# Editing a nanobody against a DUF1883 protein

The nanobody in this tutorial covers a patch of strands and loops on its target, a DUF1883 domain-containing protein from Pseudomonadota. The patch offers exposed backbone for hydrogen bonds, along with aromatic rings and long polar side chains to pack against.

Target sequence: MQFVHHDLGFRAQGAVVEVSLTGNAANVRLMDSSNFSNYRNGRQHRFYGGLAEQSLVRLQVPHSGNWHVAVDMQGLGGSVRSSARVIG

Starting nanobody: QLQLVESGGGLVQAGGSMRLSCAASGTGIIVDMGWHRQAPGKQRELVARIIGGRTYYDDSVKGRFTISRDNTKNTVYLQMNSLKVEDTAVYYCAAITRGWDNGLPFYTSYWGQGTQVTVSS

Here is the predicted structure of the unmutated complex.
């Protein structure tokens, strides 16, 4: 499965991740490191976010740890460019 | 907490039809169900998904495959018509549940064990 990976490193609970999308709608998934590893290996995983149809998505880090954003086009057409930054 | 069991796979001649079923059991509020496939030497790819009554299909199967869901049985189906040799793959059922963590929604993706579909010429 193809995806764009944004490694956020360690983030405290409550940090806000802002994901900017250009192009088509995409799935935006915020995951800690263990869930990201499971995601990329096609295994059961937990994530925050979901289908994004607008150009700006804000997600809150639910607990302190190492976090990742994956942006994928699963079930969608076209292309997307993405960037991610942490606010707070 | 959720277990997915696929059935209905097997051998079929090109041009034929086959229906796959996937039964979900366990706990969780299922918000998304779908089918993926993995052909020999390739990565697992989405075939079809159904989210809140809306359906999505990979371009290679549009017009030939139909996904449907029976919410009373937590079961998803894939009707495959006009099968081609290129449709040969292991087909995996997938589901996403929604949960809550002190008022914050989270999602969990689950996979079945897969069922082999082989299309012969």
């Amino acid at each position: 499965m193809q995806f764009v990976h944004h490694d956020l490193g360690f983030r405290a609970q409550g940090a806000v991740v802002e994901v900017s999308l250009t192009g088509n709608a995409a799935n935006v998934r915020l995951m800690d490191s263990s869930n990201f590893s499971n995601y990329r290996n096609g295994r059961q995983h937990r994530f925050y976010g979901g289908l994004a149809e607008q150009s700006l998505v804000r997600l809150q880090v639910p607990h302190s740890g190492n976090w990742h954003v994956a942006v994928d086009m699963q079930g969608l057409g076209g292309s997307v460019r993405s960037s991610a930054r942490v606010i707070g | 907490q959720l277990q997915l069991v696929e059935s209905g796979g097997g051998l079929v001649q090109a041009g034929g039809s086959m229906r796959l079923s996937c039964a979900a059991s366990g706990t969780g509020i299922i918000v998304d169900m779908g089918w993926h496939r993995q052909a020999p030497g390739k990565q697992r790819e989405l075939v079809a998904r159904i989210i809140g009554g809306r359906t999505y299909y990979d371009d290679s199967v549009k017009g030939r495959f139909t996904i449907s869901r029976d919410n009373t049985k937590n079961t998803v189906y894939l009707q495959m018509n006009s099968l081609k040799v290129e449709d040969t793959a292991v087909y995996y059922c997938a589901a996403i549940t929604r949960g809550w963590d002190n008022g914050l929604p989270f999602y969990t993706s689950y996979w079945g064990q897969g069922t082999q579909v082989t299309v012969s010429s």

Every structure and every effect on binding described here is computed rather than measured. Residues are numbered sequentially along each chain, not by an antibody scheme.

In the starting design, our first running best, the binder's CDR3 loop lies along a target strand, with Tyr107 and Ser109 pairing backbone to backbone with target Phe47 and His45. The binder's framework and CDR2 reach the neighboring target loops.

## 1. Y56F

Might the Y56F variant be expected to bind the target more poorly?

Result: No; predicted binding is similar, and the edit is not kept. In CDR2, Tyr56 only grazes target Gly75, whereas phenylalanine, lacking the hydroxyl, rests against Gly75 and Leu76. Binder Arg54 also gains a salt bridge with target Glu53, yet these added contacts bring no clear benefit.

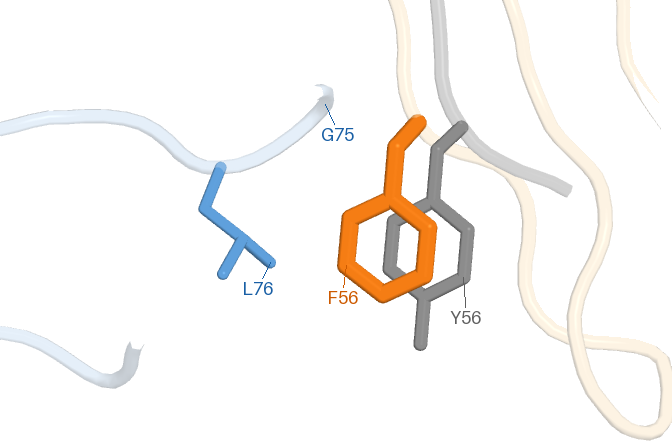
Y56F beside target Gly75 and Leu76, with the old side chain gray, the new one orange and target residues blue. In every panel, a dashed line is a polar contact in that particular model; the description keeps to bonds found in a majority of the models.

## 2. F106Y/Y107H

If the running best acquires F106Y/Y107H, which way would binding move?

Result: Probably nowhere; the prediction stays flat, and neither CDR3 edit is kept. Tyr106 lies against target Arg46 and Tyr48 as phenylalanine does. His107 preserves the backbone pairing and packing with target Phe47 and adds a hydrogen bond to the Gly49 backbone, without evident gain.

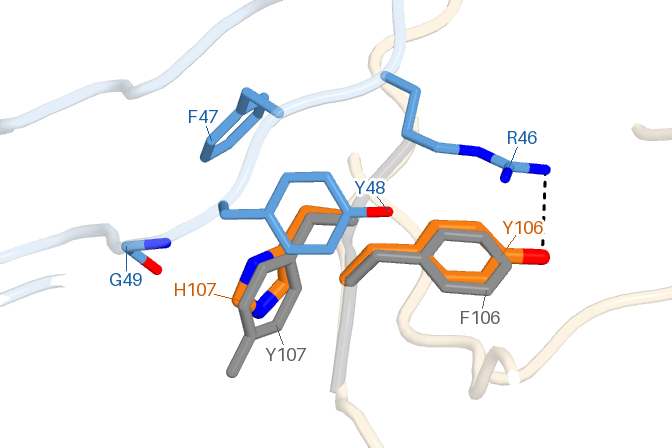
F106Y/Y107H with target Arg46, Phe47, Tyr48 and Gly49.

## 3. F106Y

In which direction does F106Y alone push binding?

Result: Nowhere; computed binding stays put, so Phe106 remains. Either ring packs against target Arg46 and Tyr48, which suggests that the added hydroxyl is accommodated but contributes little.

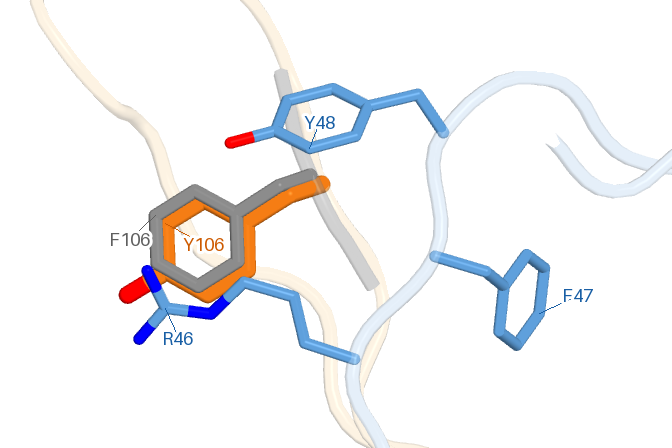
F106Y with target Arg46, Phe47 and Tyr48.

## 4. D101T/Y107L

Would D101T/Y107L be considered an affinity-maturing change?

Result: No, predicted affinity stays flat, and the running best stands. CDR3 residue 101 merely brushes target Tyr48 as either aspartate or threonine. Leu107 retains the backbone bond and packing with target Phe47, so an aromatic ring seems dispensable here, at least alongside Thr101.

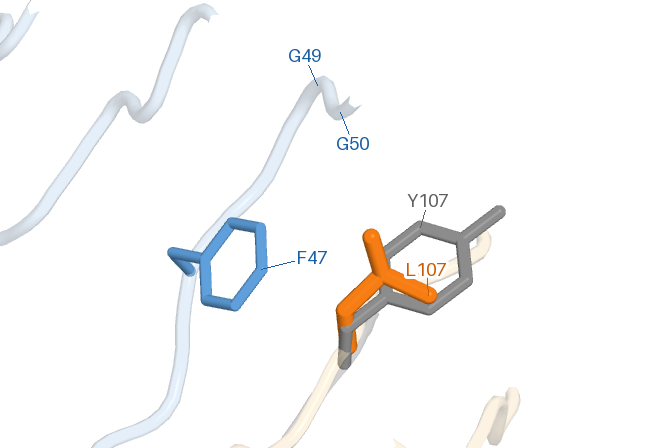
Y107L with target Phe47, Gly49 and Gly50.

## 5. R49Y

Is the R49Y variant predicted to be the better binder here?

Result: No, it is predicted worse, and Arg49 stays. This CDR2 arginine donates a hydrogen bond to the backbone of target Gln74, while tyrosine leans on Gly75 instead. Packing against a glycine is probably poor compensation for losing a long, flexible donor.

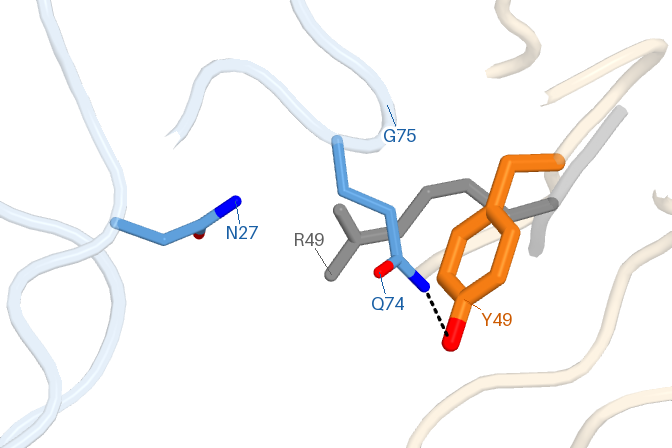
R49Y with target Asn27, Gln74 and Gly75.

## 6. D101P/Y107D

Might the D101P/Y107D variant be expected to bind more poorly?

Result: Yes, far poorer binding is expected, and both edits are dropped. The variant cannot be placed on the target with confidence, so there are no new contacts to read. Proline may distort CDR3, and aspartate puts a charge where Tyr107 covers target Phe47, but the two effects cannot be separated.

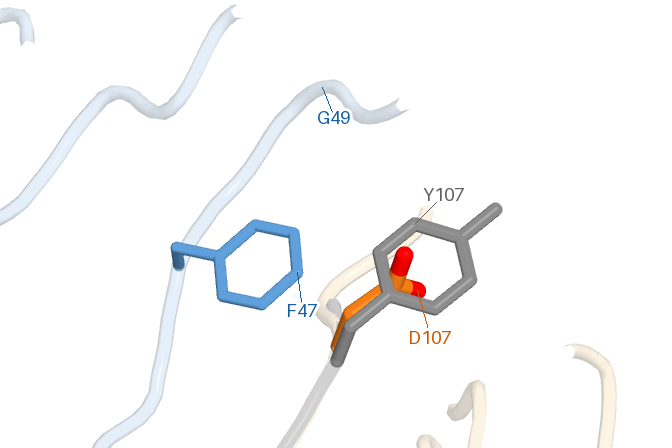
Y107D with target Phe47 and Gly49.

## 7. D101V

Suppose the running best acquires D101V: which way would binding move?

Result: Downward, by the prediction, so Asp101 stays. Valine, like aspartate, hardly reaches target Tyr48, and binder Tyr56 gains packing against target Leu76. The contacts do not explain the loss, particularly as the similarly shaped threonine is tolerated in variant 4.

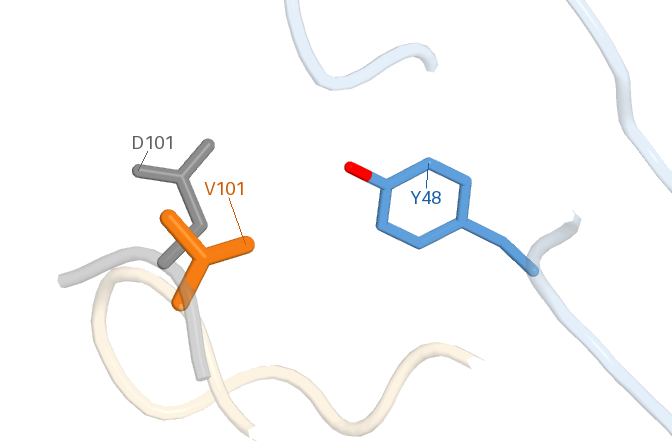
D101V with target Tyr48.

## 8. I96Y

In which direction does I96Y push binding?

Result: Sharply downward in the prediction, and the edit is discarded. Both side chains at this CDR3 position contact target Phe47. The variant even gains contacts, from binder Arg54, Tyr56 and Ser109 to target Glu53, Leu76 and the His45 backbone, respectively. These do not account for the drop, though the larger ring may fit badly in a space suited to isoleucine.

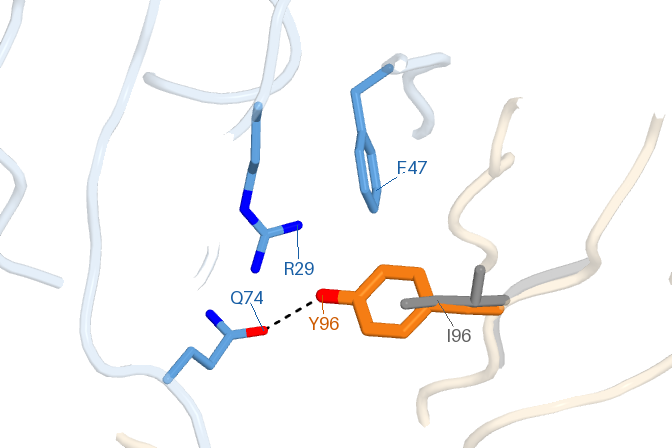
I96Y with target Arg29, Phe47 and Gln74.

## 9. T108N/Y110N

Would T108N/Y110N count as an affinity-maturing change?

Result: No, it severely erodes predicted affinity, and neither edit is kept. Thr108 and Tyr110 in CDR3 both press against target Gln44. Asn108 instead forms a hydrogen bond with target Arg46, and Asn110 scarcely meets Gln44. The lost packing probably outweighs the new bond, although neither edit can be blamed alone.

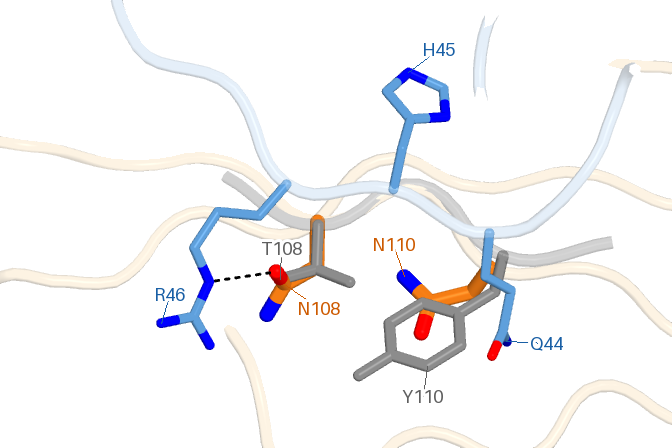
T108N/Y110N with target Gln44, His45 and Arg46.

## 10. S109Q

Is the S109Q variant predicted to be the better binder?

Result: Yes, it is predicted better and becomes the running best. Like serine, Gln109 pairs with the backbone of target His45 and packs against that residue, so the immediate contacts leave the gain unexplained. Glutamine's longer reach may bring its amide toward polar target neighbors such as Arg29.

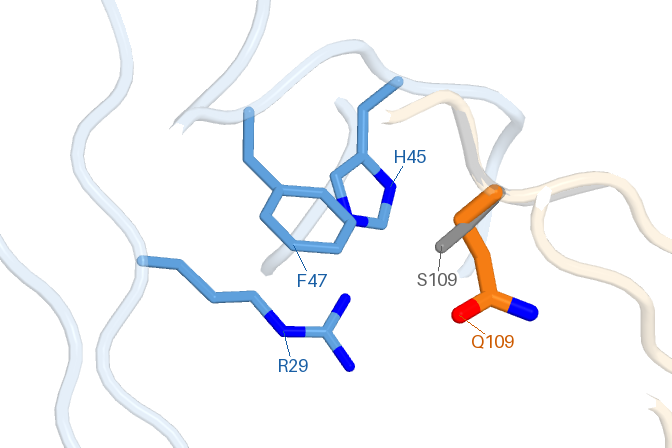
S109Q with target Arg29, His45 and Phe47.

## 11. D32E/Y56F

Might adding D32E/Y56F be expected to weaken binding?

Result: No; better binding is expected, and both edits join S109Q in the running best. Residue 32 in CDR1 makes no lasting target contact before or after. Phe56 turns a glancing touch on target Gly75 into packing against Gly75 and Leu76, while binder Leu46 loses its Gly75 contact. Y56F alone is neutral in the starting design and D32E is untested alone, so neither can take sole credit.

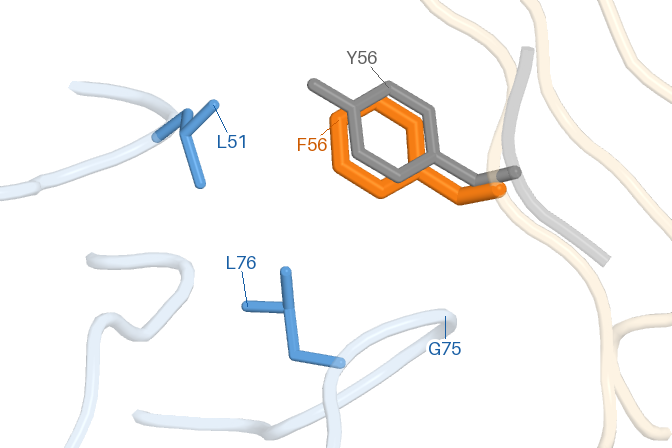
Y56F with target Leu51, Gly75 and Leu76.

## 12. Y107I

If the running best now acquires Y107I, which way would binding move?

Result: Steeply downward, by the prediction, so Tyr107 stays. Isoleucine keeps the backbone bond and packing with target Phe47, but the nanobody shifts on the target. Binder Gln43 and Arg49 lose hydrogen bonds to the target's Met1 backbone and Asn27, respectively, and binder Leu46 stops packing against Gln74. Since leucine is tolerated in variant 4, the trouble may be isoleucine's branching next to the backbone.

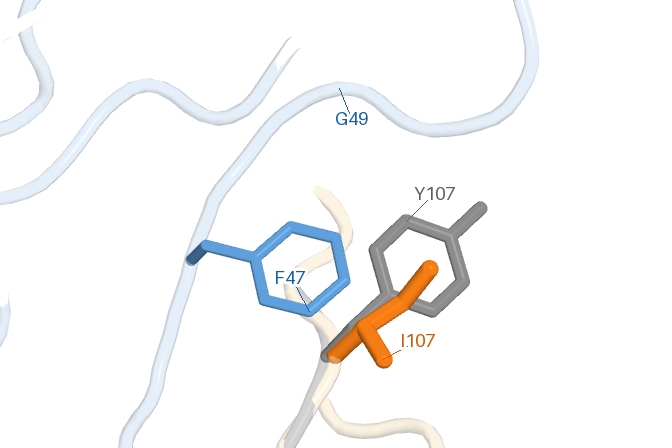
Y107I with target Phe47 and Gly49.

## 13. F106Y

In which direction does F106Y push binding in the updated running best?

Result: Nowhere; modelled binding holds level, and the edit is left out. Both rings again sit against target Arg46 and Tyr48, and the edits carried so far apparently give the hydroxyl no new role.

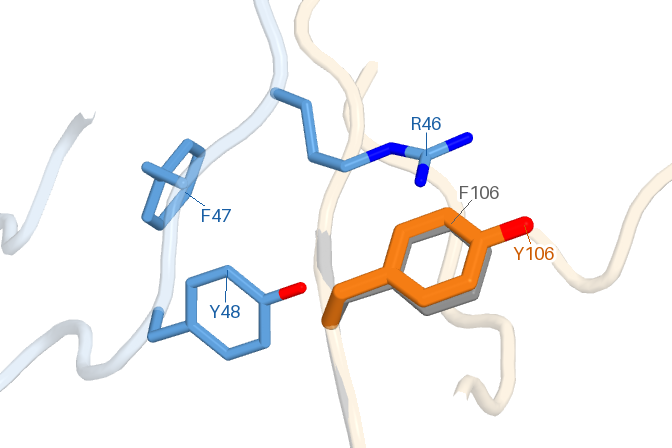
F106Y beside target Arg46, Phe47 and Tyr48.

## 14. Y107F

Would Y107F be considered an affinity-maturing change?

Result: No, computed affinity stays flat, and Tyr107 is retained. Phenylalanine makes the same backbone bond and packing with target Phe47, implying that the tyrosine hydroxyl matters little.

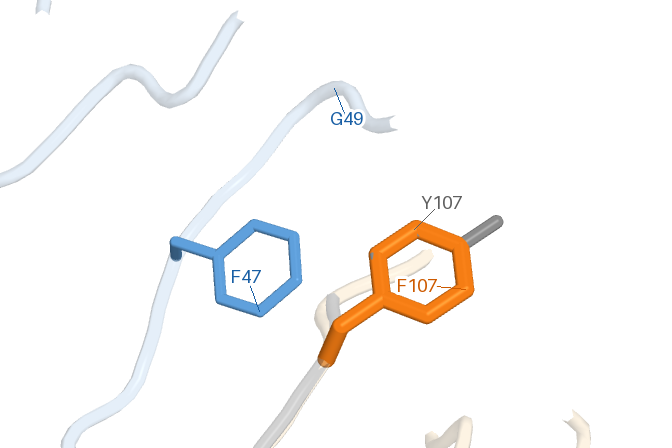
Y107F with target Phe47 and Gly49.

## 15. F56I

Is the F56I variant predicted to be the better binder?

Result: No, it is predicted comparable, and Phe56 stays. Isoleucine still meets target Gly75 but gives up Leu76, while binder Arg44 gains a backbone-to-backbone bond with target Met1. Either the Leu76 contact is worth little or the new bond offsets its loss.

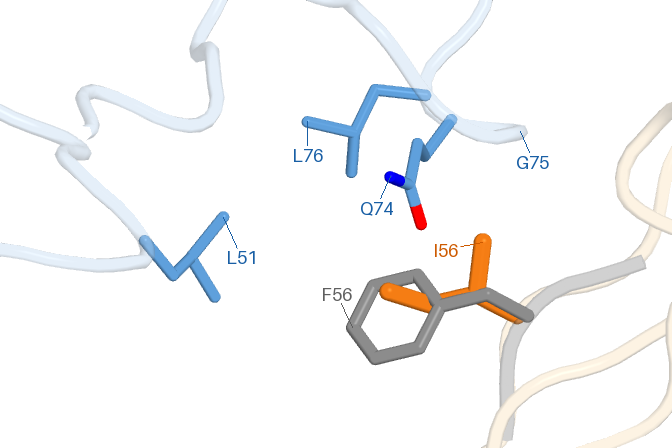
F56I with target Leu51, Gln74, Gly75 and Leu76.

## 16. F106Y/Y107H

Might F106Y/Y107H be expected to weaken binding in this running best?

Result: No; similar binding is expected, and the pair is not adopted. Tyr106 keeps the contacts with target Arg46 and Tyr48, and His107 those with Phe47. As in variant 2, histidine's extra bond to the target Gly49 backbone brings no apparent advantage.

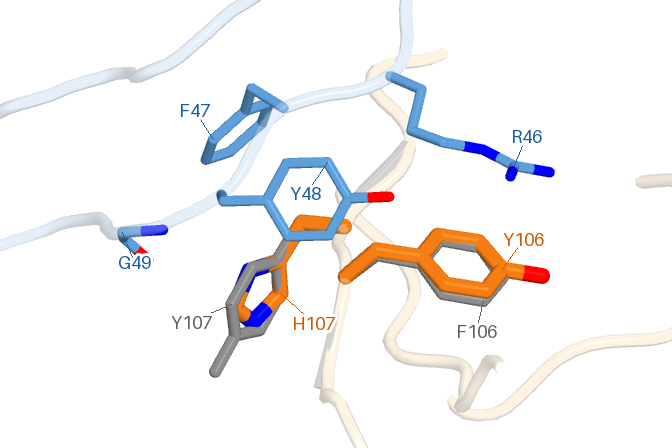
F106Y/Y107H beside target Arg46, Phe47, Tyr48 and Gly49.

## What this target wants from a binder

The overall best is variant 11, which carries D32E/Y56F/S109Q. It is predicted to bind far better than the starting design, and its interface is modelled with confidence.

Final nanobody: QLQLVESGGGLVQAGGSMRLSCAASGTGIIVEMGWHRQAPGKQRELVARIIGGRTFYDDSVKGRFTISRDNTKNTVYLQMNSLKVEDTAVYYCAAITRGWDNGLPFYTQYWGQGTQVTVSS

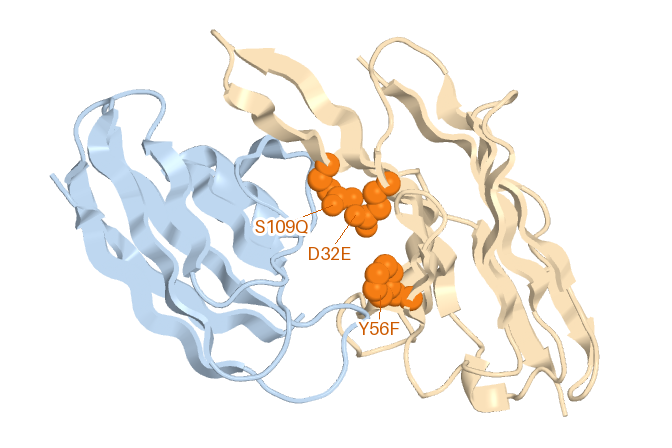
The final complex, with the target pale blue, the binder pale orange and the D32E/Y56F/S109Q side chains as orange spheres.

The predictions favor a CDR3 whose backbone pairs with target Phe47 and His45 through positions 107 and 109. Glutamine is preferred to serine at 109, perhaps because it can hydrogen-bond to target Arg29, as it does in the final complex. Position 107 accepts tyrosine or phenylalanine, and histidine or leucine in the pairs tried. Around this pairing, the favored side chains are isoleucine at 96 against target Phe47, an aromatic ring at 106 against Arg46 and Tyr48, and threonine and tyrosine at 108 and 110 against Gln44.

In CDR2, the predictions favor keeping Arg49, which bonds to target Asn27 and the Gln74 backbone. Binder Arg54 forms a salt bridge with target Glu53, and either phenylalanine or isoleucine serves at 56 over Gly75, with Glu32 present in CDR1. Framework residues Gln43, Arg44, Leu46 and Trp111 complete the interface at target Met1, Gly42, Arg43 and Gln74, though no variant tests them.

The predictions disfavor tyrosine at 49 or 96, valine at 101, isoleucine at 107, and the pairs D101P/Y107D and T108N/Y110N. Several of these make new contacts, so preserving the fit along the target strand appears to matter more than adding interactions.